# Mutations at the interface of a nanobody designed against CarH

The target is the HTH-type transcriptional repressor CarH from Desulfovibrionaceae, possibly a single domain of it: MTDAPRSKTWKIGQIAELVGLKPFVLRYWETEFPQLAPIRTPKGQRVYTEEHLRLIRIIQRCMHEEGMTLEGTRRRLAEGERRDALKTMVERELLSIRSLLDPEDAP

The starting binder is a nanobody (VHH): EVQLVESGGGLVQPGRSLTLSCAASGFTVEYVRTGWYRQAPGKQRELVAAIVFGNTEYADSVKGRFTISRDNAKNSIYLQMNSLRPEDTALYYCAAQIADGGEDAYWGQGTQVTVSS

Structure prediction before any mutation:
């Protein structure tokens, strides 16, 4: 069970402790940063992923180290989303090119 | 433990000024919406001013007279109250995570401000 997927999700108390925040801070950030919307269990519990952890760290850096406004922080997160979407598109295009080079390119 | 401790209230004559202070512990004020509410006898608690990140908000009744500020190094927020009026008489509370659903609001004990001749 090396690399176990268990380390990729957290409940609100677990991720709050991991990032050094109180849970109510994360609940507040969810209202200001749509990208932090958690996955909800059938019972309504918040579940957070490694992507959420990455976003929380970005917000912390924007506030603490860079002194950004709320709007500036939102822009930084939106830029990251755009970059991630482009990366996905490029990866998909590269896989498409790779399939054209395989001997069994079927269509 | 999350705590909010207000100070600076008192009895003051109309037209004078007071500064309220709120020292926070157990969380970083910079990261959440914090602010001041007040409650006069027989009235509902109302928002006076709030601050989050670089944004401020004021009740219409205090615009131009009151200023909210935050000192991140001291983990504190302040309310500068100028040109005080008898109708500003109230118990003033420091609060965190105000106006965003209310479920996770933290409140201080309150500090009394009385404006009277």

Residues are numbered sequentially along each chain, without an antibody numbering scheme. All structures and outcomes described here are computed predictions, plausible but unconfirmed by experiment.

## The site

The site is largely helical and draws on two stretches of the target. One runs from loop residues L21 and K22 into a helix bearing F24, V25, Y28 and W29. The other includes helical C62, M63 and H64, loop residues M68 and T69, and helical L70 and T73.

In the starting design, the binder's CDR1 spans both stretches, CDR2 reaches target Y28 and the surface around M63 and L70, and CDR3 lies by target F24 and R27. Each mutant is made from, and compared with, the baseline, meaning the best design up to that point.

## CDR1 and CDR2 around target M63

Y to V at position 31, in CDR1, is predicted to bind far worse than the starting design. Binder Y31 rests against target L21, V25, W29 and M63, and its backbone hydrogen-bonds to W29. With valine, the binder has no reliable placement on the target. The short side chain probably cannot span the hydrophobic surface that the ring covers.

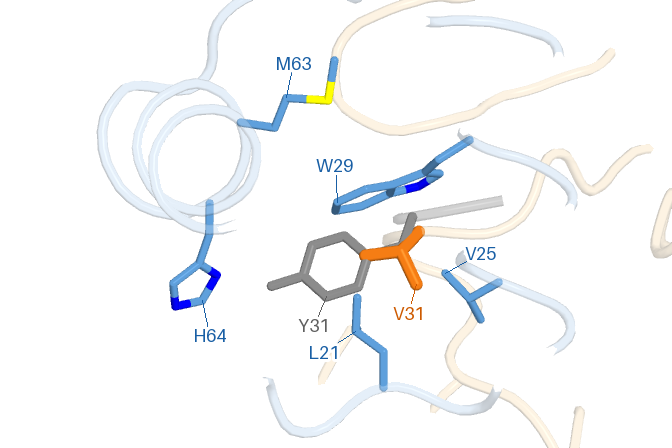
Y to V at position 31, with the old side chain in gray, the new one in orange, and target L21, V25, W29, M63 and H64 in blue. Each close-up shows one of several predicted models, with close polar atoms joined by dashes; the description keeps to bonds found in a majority of the models.

F to I at position 53, in CDR2, is predicted to be severely damaging. Binder F53 contacts target F33, M63, T69 and L70, whereas the mutant settles into no clear binding mode. Both side chains are nonpolar, so the likely difficulty is shape, since isoleucine branches next to the backbone and has less reach.

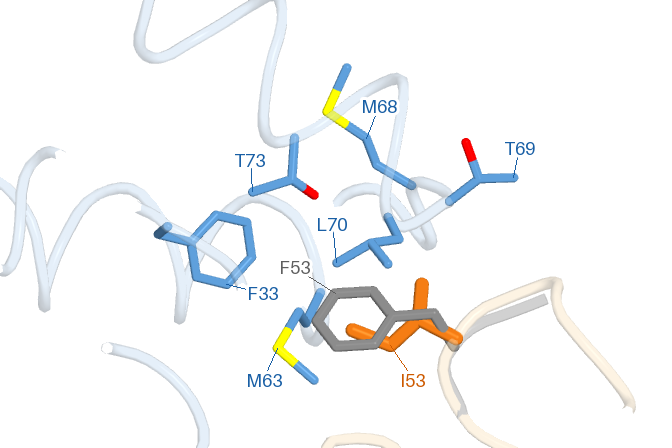
F to I at position 53, with the mutant laid onto the earlier design's pose beside target F33, M63, M68, T69, L70 and T73.

## Binder positions 97 and 53

Q to P at position 97, in CDR3, is predicted to bind better, and this mutant becomes the baseline. The glutamine only grazes target F24 and Y28, while proline sits against both rings. Its compact, nonpolar ring plausibly suits these aromatic faces and may also stiffen the loop. The gain comes even though binder V32 loses contact with target F24, and binder V52 with target Y28.

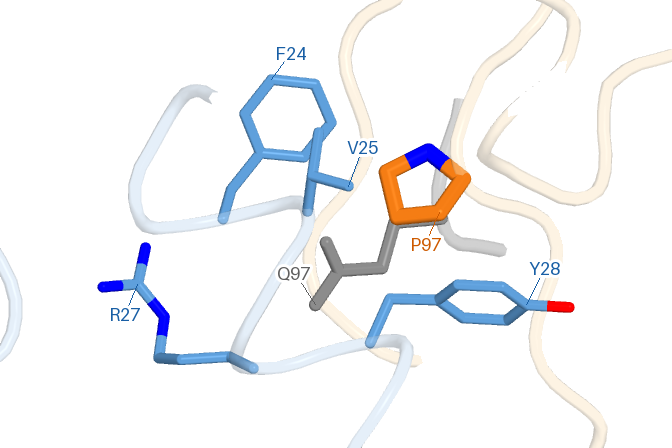
Q to P at position 97, shown with target F24, V25, R27 and Y28.

F to Y at position 53 is predicted to bind much worse. The phenylalanine's contacts with target F33, M63, T69 and L70 give way to an uncertain complex. Tyrosine adds only a hydroxyl, which suggests that this mostly hydrophobic patch lacks either the room or a hydrogen-bonding partner for it.

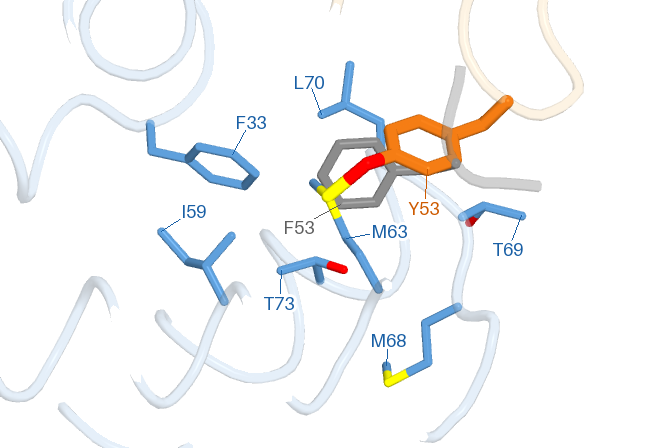
F to Y at position 53, among target F33, I59, M63, M68, T69, L70 and T73.

P to W at position 97 is predicted to be highly damaging. Proline lies against target F24 and Y28, but the tryptophan mutant cannot be positioned with any certainty. Although aromatic rings often pair well, an indole may be too bulky for this space, and any backbone restraint from proline is lost.

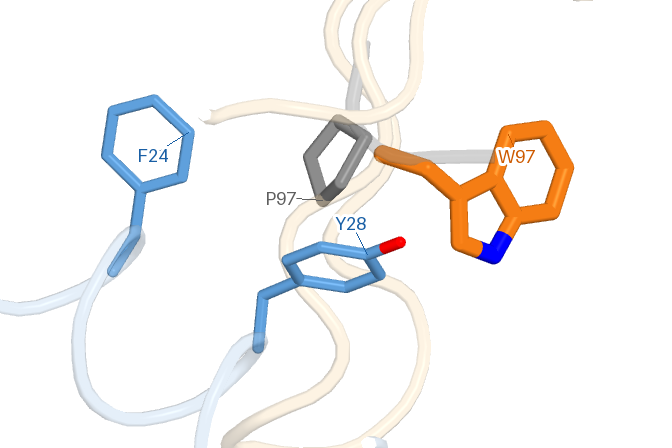
P to W at position 97, with the mutant superimposed on the earlier design's pose next to target F24 and Y28.

P to D at position 97 is also predicted to bind far worse. No dependable arrangement replaces the packing against target F24 and Y28. Aspartate is small, so bulk is unlikely to be the only constraint here. Burying a carboxylate against aromatic faces is probably costly, and the baseline keeps P97.

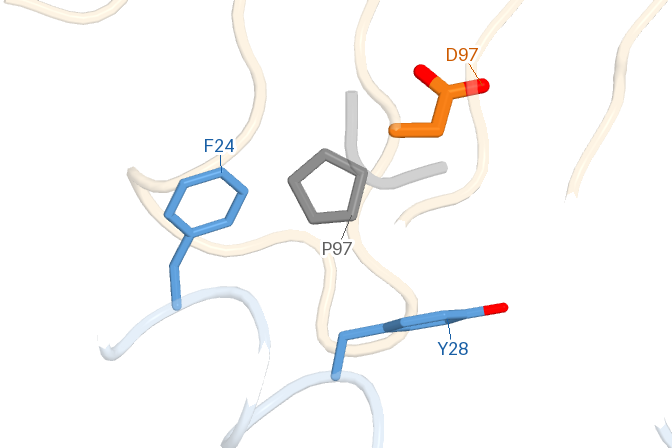
P to D at position 97, beside target F24 and Y28.

## CDR1 and CDR3 along the target helices

F to L at position 27, in CDR1, is predicted to bind worse. Either side chain contacts target F24, but leucine presumably offers a poorer surface than a second aromatic ring. Elsewhere, binder E30 gains a hydrogen bond to target H64 and binder N55 meets target T69, without making up the difference.

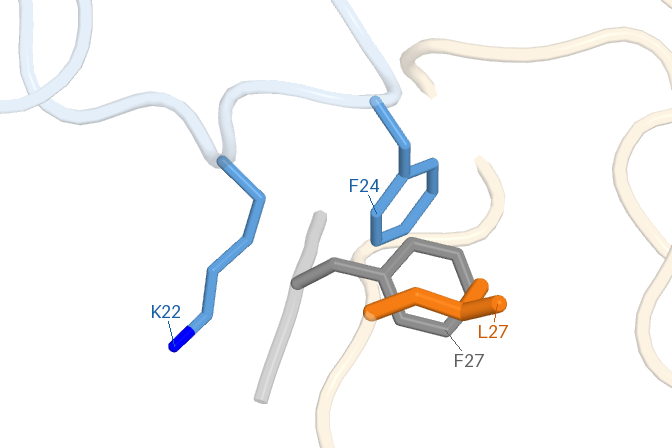
F to L at position 27, near target K22 and F24.

E to M at position 30, in CDR1, is predicted to bind far better, and M30 joins P97 in the baseline. Glutamate lies against target M63, while methionine covers both M63 and H64. A flexible, uncharged chain probably suits this spot because it can be buried without stripping water from a carboxylate. In addition, binder F53 gains contact with target M68, and binder E103 forms a salt bridge with target R27.

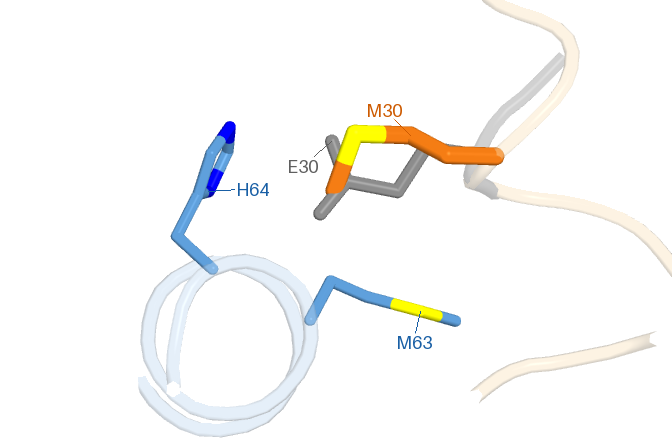
E to M at position 30, with target M63 and H64.

D to N at position 100, in CDR3, is predicted to be tolerated, with no clear change, and is not carried forward. Neither residue holds a persistent contact with the target. Binder E103 loses its packing and salt bridge with target R27, which suggests that this pairing contributes little.

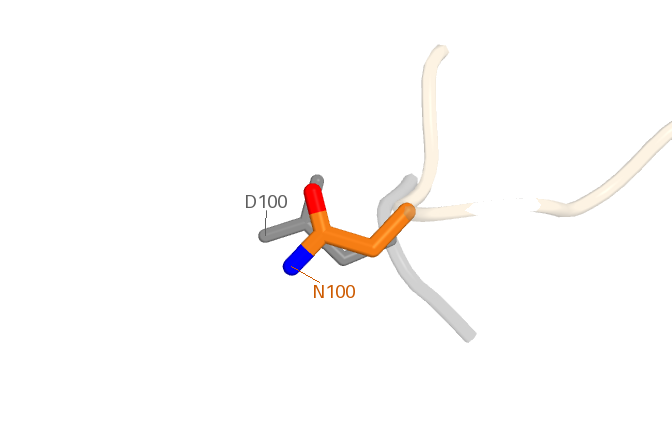
D to N at position 100, with no target residue close enough to be drawn.

F to V at position 27 is predicted to be damaging. Valine still reaches target F24, but like leucine it lacks the broad ring that seems to be preferred there. The salt bridge to target R27 also passes from binder E103 to D104, and E103 no longer lies against that arginine. Binder F27 is retained.

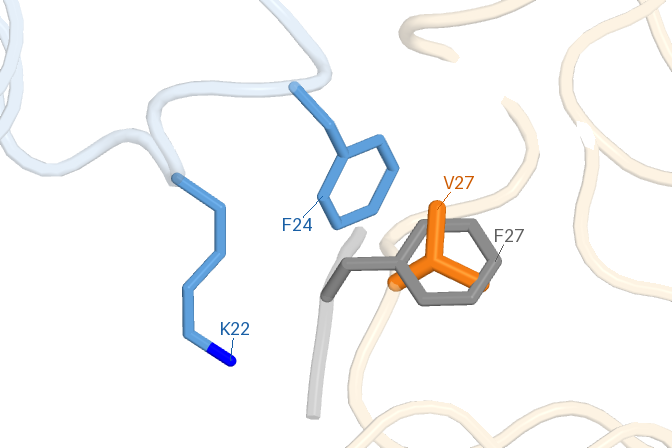
F to V at position 27, shown with target K22 and F24.

G to Q at position 26, in CDR1, is predicted to bind about as well as the baseline, which stays unchanged. Glycine and glutamine each only brush target K22, so the added side chain appears to find room at the rim without finding a useful partner.

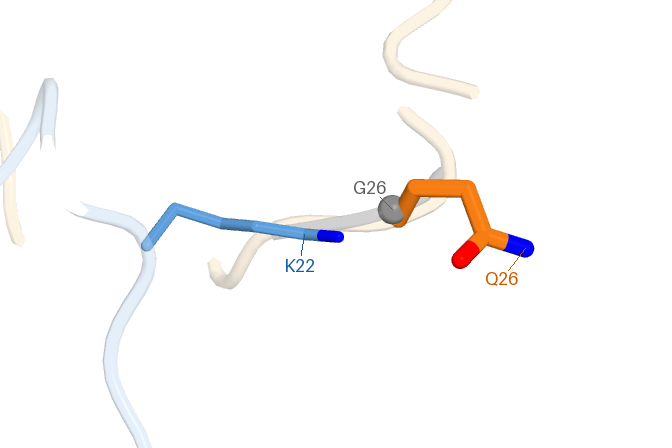
G to Q at position 26, near target K22.

I to V at position 98, in CDR3, is predicted to be neutral and is not adopted. Isoleucine makes marginal contact with target Y28, and valine has no lasting contact. Elsewhere, binder V2 gains contact with target K22, while binder N55 loses a hydrogen bond to the backbone of target L70. Binder A99 and E103 also lose their packing against target Y28 and R27, respectively. These shifts apparently cancel or matter little.

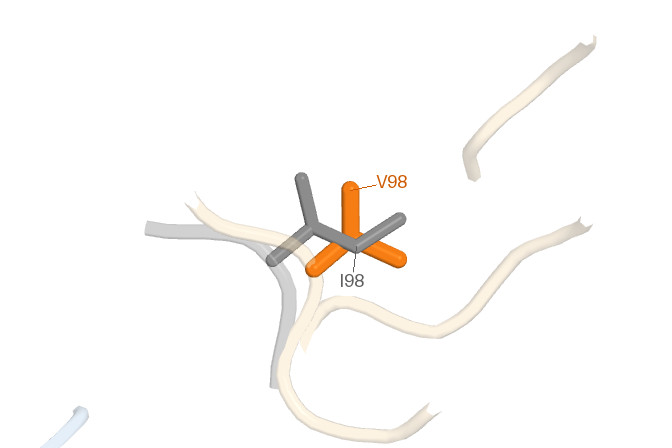
I to V at position 98, with no target residue near enough to show.

P to M at position 97 is predicted to bind much worse. Where proline engages target F24 and Y28, methionine merely skims Y28. Binder V32 and V52 regain their starting contacts with target F24 and Y28, respectively, but binder A99 loses its packing on Y28 and binder E103 disengages from target R27. Taken with glutamine, tryptophan and aspartate, this suggests that proline's shape or backbone constraint matters more than hydrophobicity alone.

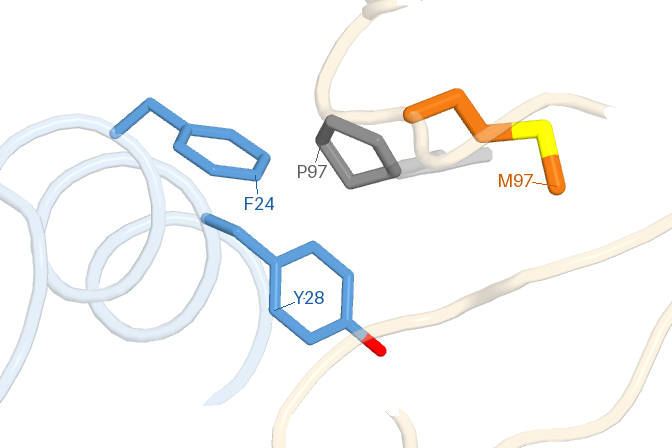
P to M at position 97, next to target F24 and Y28.

## The CDR2 patch and the surroundings of target F24 and Y28

F to M at position 53 is predicted to be advantageous, and the baseline now carries M30, M53 and P97. In the preceding baseline, binder F53 contacts target C62, M63, M68, T69, L70 and T73. Methionine keeps all but T73, so the contacts alone do not explain the gain. Its unbranched, nonpolar chain may adapt to the patch more easily than a rigid ring or a branched isoleucine.

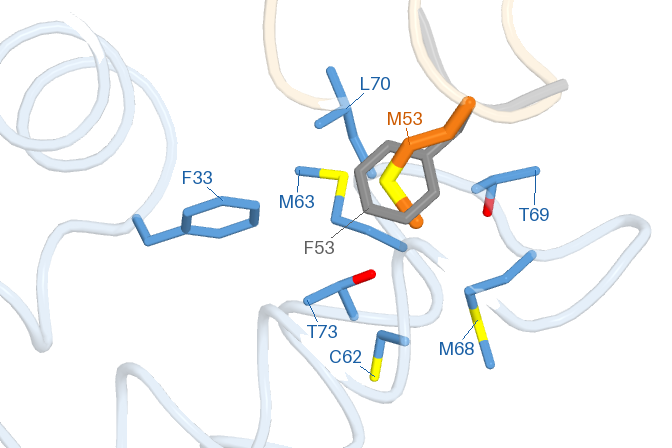
F to M at position 53, among target F33, C62, M63, M68, T69, L70 and T73.

A to Y at position 99, in CDR3, is predicted to leave binding essentially unchanged, and alanine stays. Alanine lies at the fringe of target Y28 and T31, whereas tyrosine rests against Y28. A fuller contact with an aromatic neighbor thus need not improve a design.

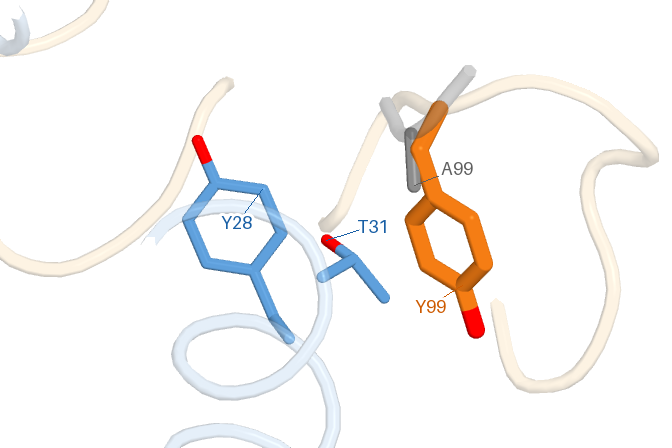
A to Y at position 99, with target Y28 and T31.

F to R at position 27 is predicted to be severely damaging. The binder's phenylalanine lies against target F24, and with arginine the complex is no longer well defined. Leucine and valine preserve that contact at a smaller cost, so charge is a likely added burden, perhaps worsened by nearby target K22.

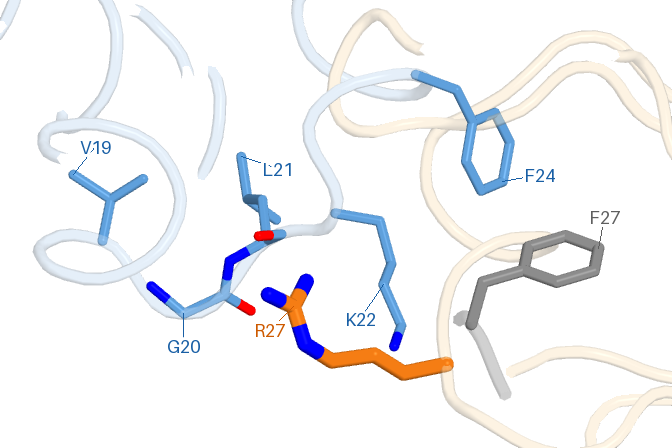
F to R at position 27, with the mutant overlaid on the earlier design's pose near target V19, G20, L21, K22 and F24.

M to G at position 53 is predicted to bind worse. Methionine's packing against target C62, M63, M68, T69 and L70 shrinks to glancing contact with M63 and M68, presumably leaving the patch underfilled. The binder still has a defined placement, unlike the isoleucine and tyrosine mutants. A gap may be easier to accommodate than an ill-fitting side chain, although those mutants come from different baselines.

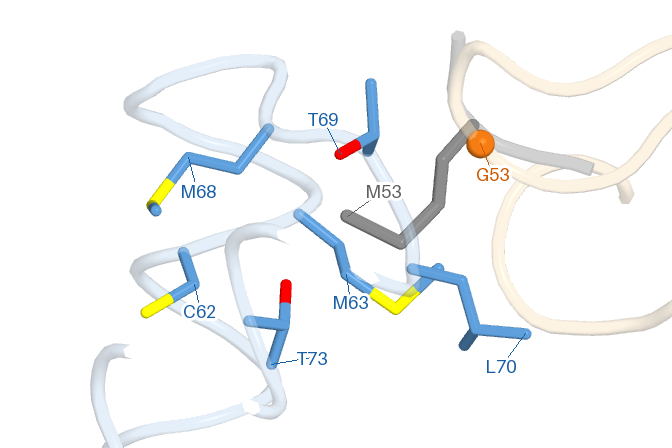
M to G at position 53, shown with target C62, M63, M68, T69, L70 and T73.

Y to L at position 106, in CDR3, is predicted to be tolerated without benefit, so tyrosine remains. Binder Y106 contacts target F24, while leucine makes no consistent contact. That interaction seems dispensable, possibly because binder F27 and P97 already cover the same ring.

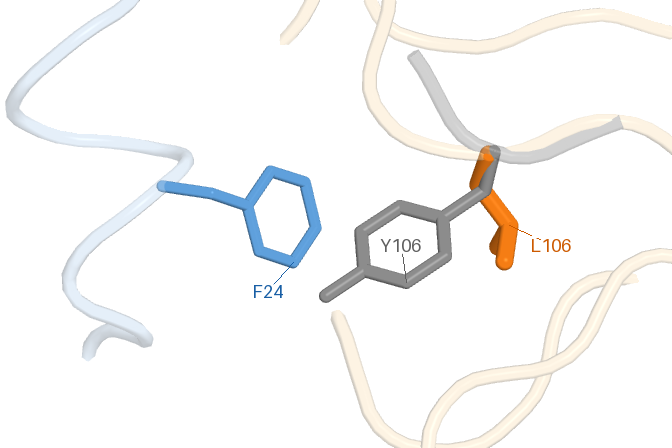
Y to L at position 106, near target F24.

G to A at position 26 is predicted to bind much like the baseline and is not kept. Alanine, like glycine, only grazes target K22. Together with the glutamine mutant, this suggests that the loop does not depend on glycine's flexibility here.

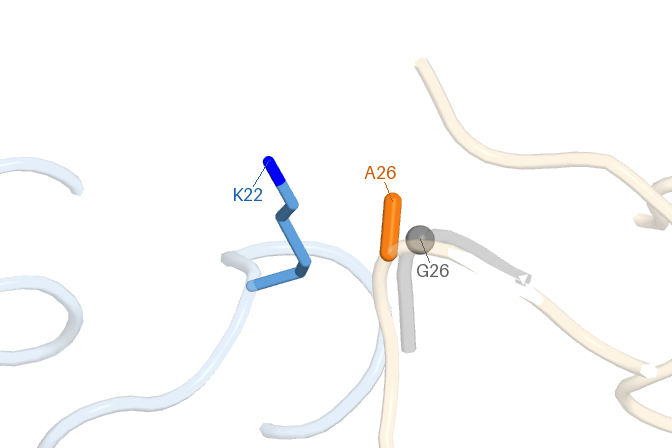
G to A at position 26, beside target K22.

## The whole interface

The best design combines E to M at position 30, F to M at position 53 and Q to P at position 97. It is predicted to bind far better than the starting design, and its interface is modelled with confidence.

Its sequence is: EVQLVESGGGLVQPGRSLTLSCAASGFTVMYVRTGWYRQAPGKQRELVAAIVMGNTEYADSVKGRFTISRDNAKNSIYLQMNSLRPEDTALYYCAAPIADGGEDAYWGQGTQVTVSS

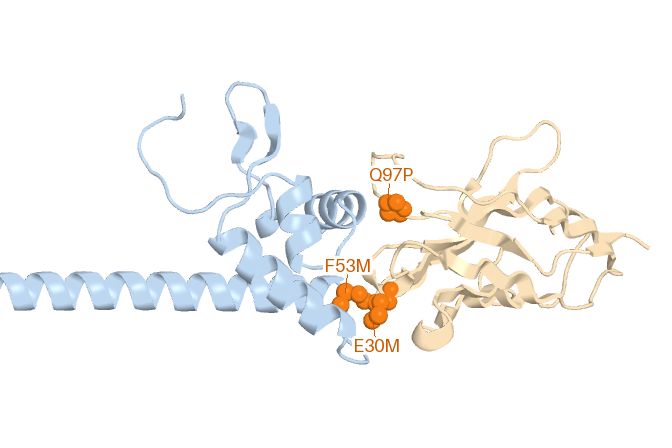
The whole final complex, with the target in pale blue, the binder in pale orange and the side chains that differ from the start as orange spheres.

In this complex, binder Y31 lies against target L21, W29, M63 and H64, with hydrogen bonds to W29 and H64. Binder R33 makes a backbone hydrogen bond to target Y28 and a salt bridge to target E32, and binder G54 and N55 hydrogen-bond to the target backbone at M68 and L70, respectively. No mutant tests positions 33, 54 or 55, so their contribution is unknown.

The predictions favor a binder that covers both stretches of the site with closely fitting, largely nonpolar side chains. Against target F24 and Y28, they favor a phenylalanine ring at binder position 27 and a compact proline at 97. Around target M63, they favor the large tyrosine at binder position 31 and flexible methionines at 30 and 53. Binder positions 26, 98, 99, 100 and 106 accept the mutations tried with little effect, and the salt bridge to target R27 appears optional.

The changes predicted to weaken binding are charge at binder positions 27 or 97, a return to glutamate at 30, smaller aliphatic residues at 27 or 31, and any tested replacement of P97. At position 53, the predictions argue against branching near the backbone, adding a ring hydroxyl or removing the side chain.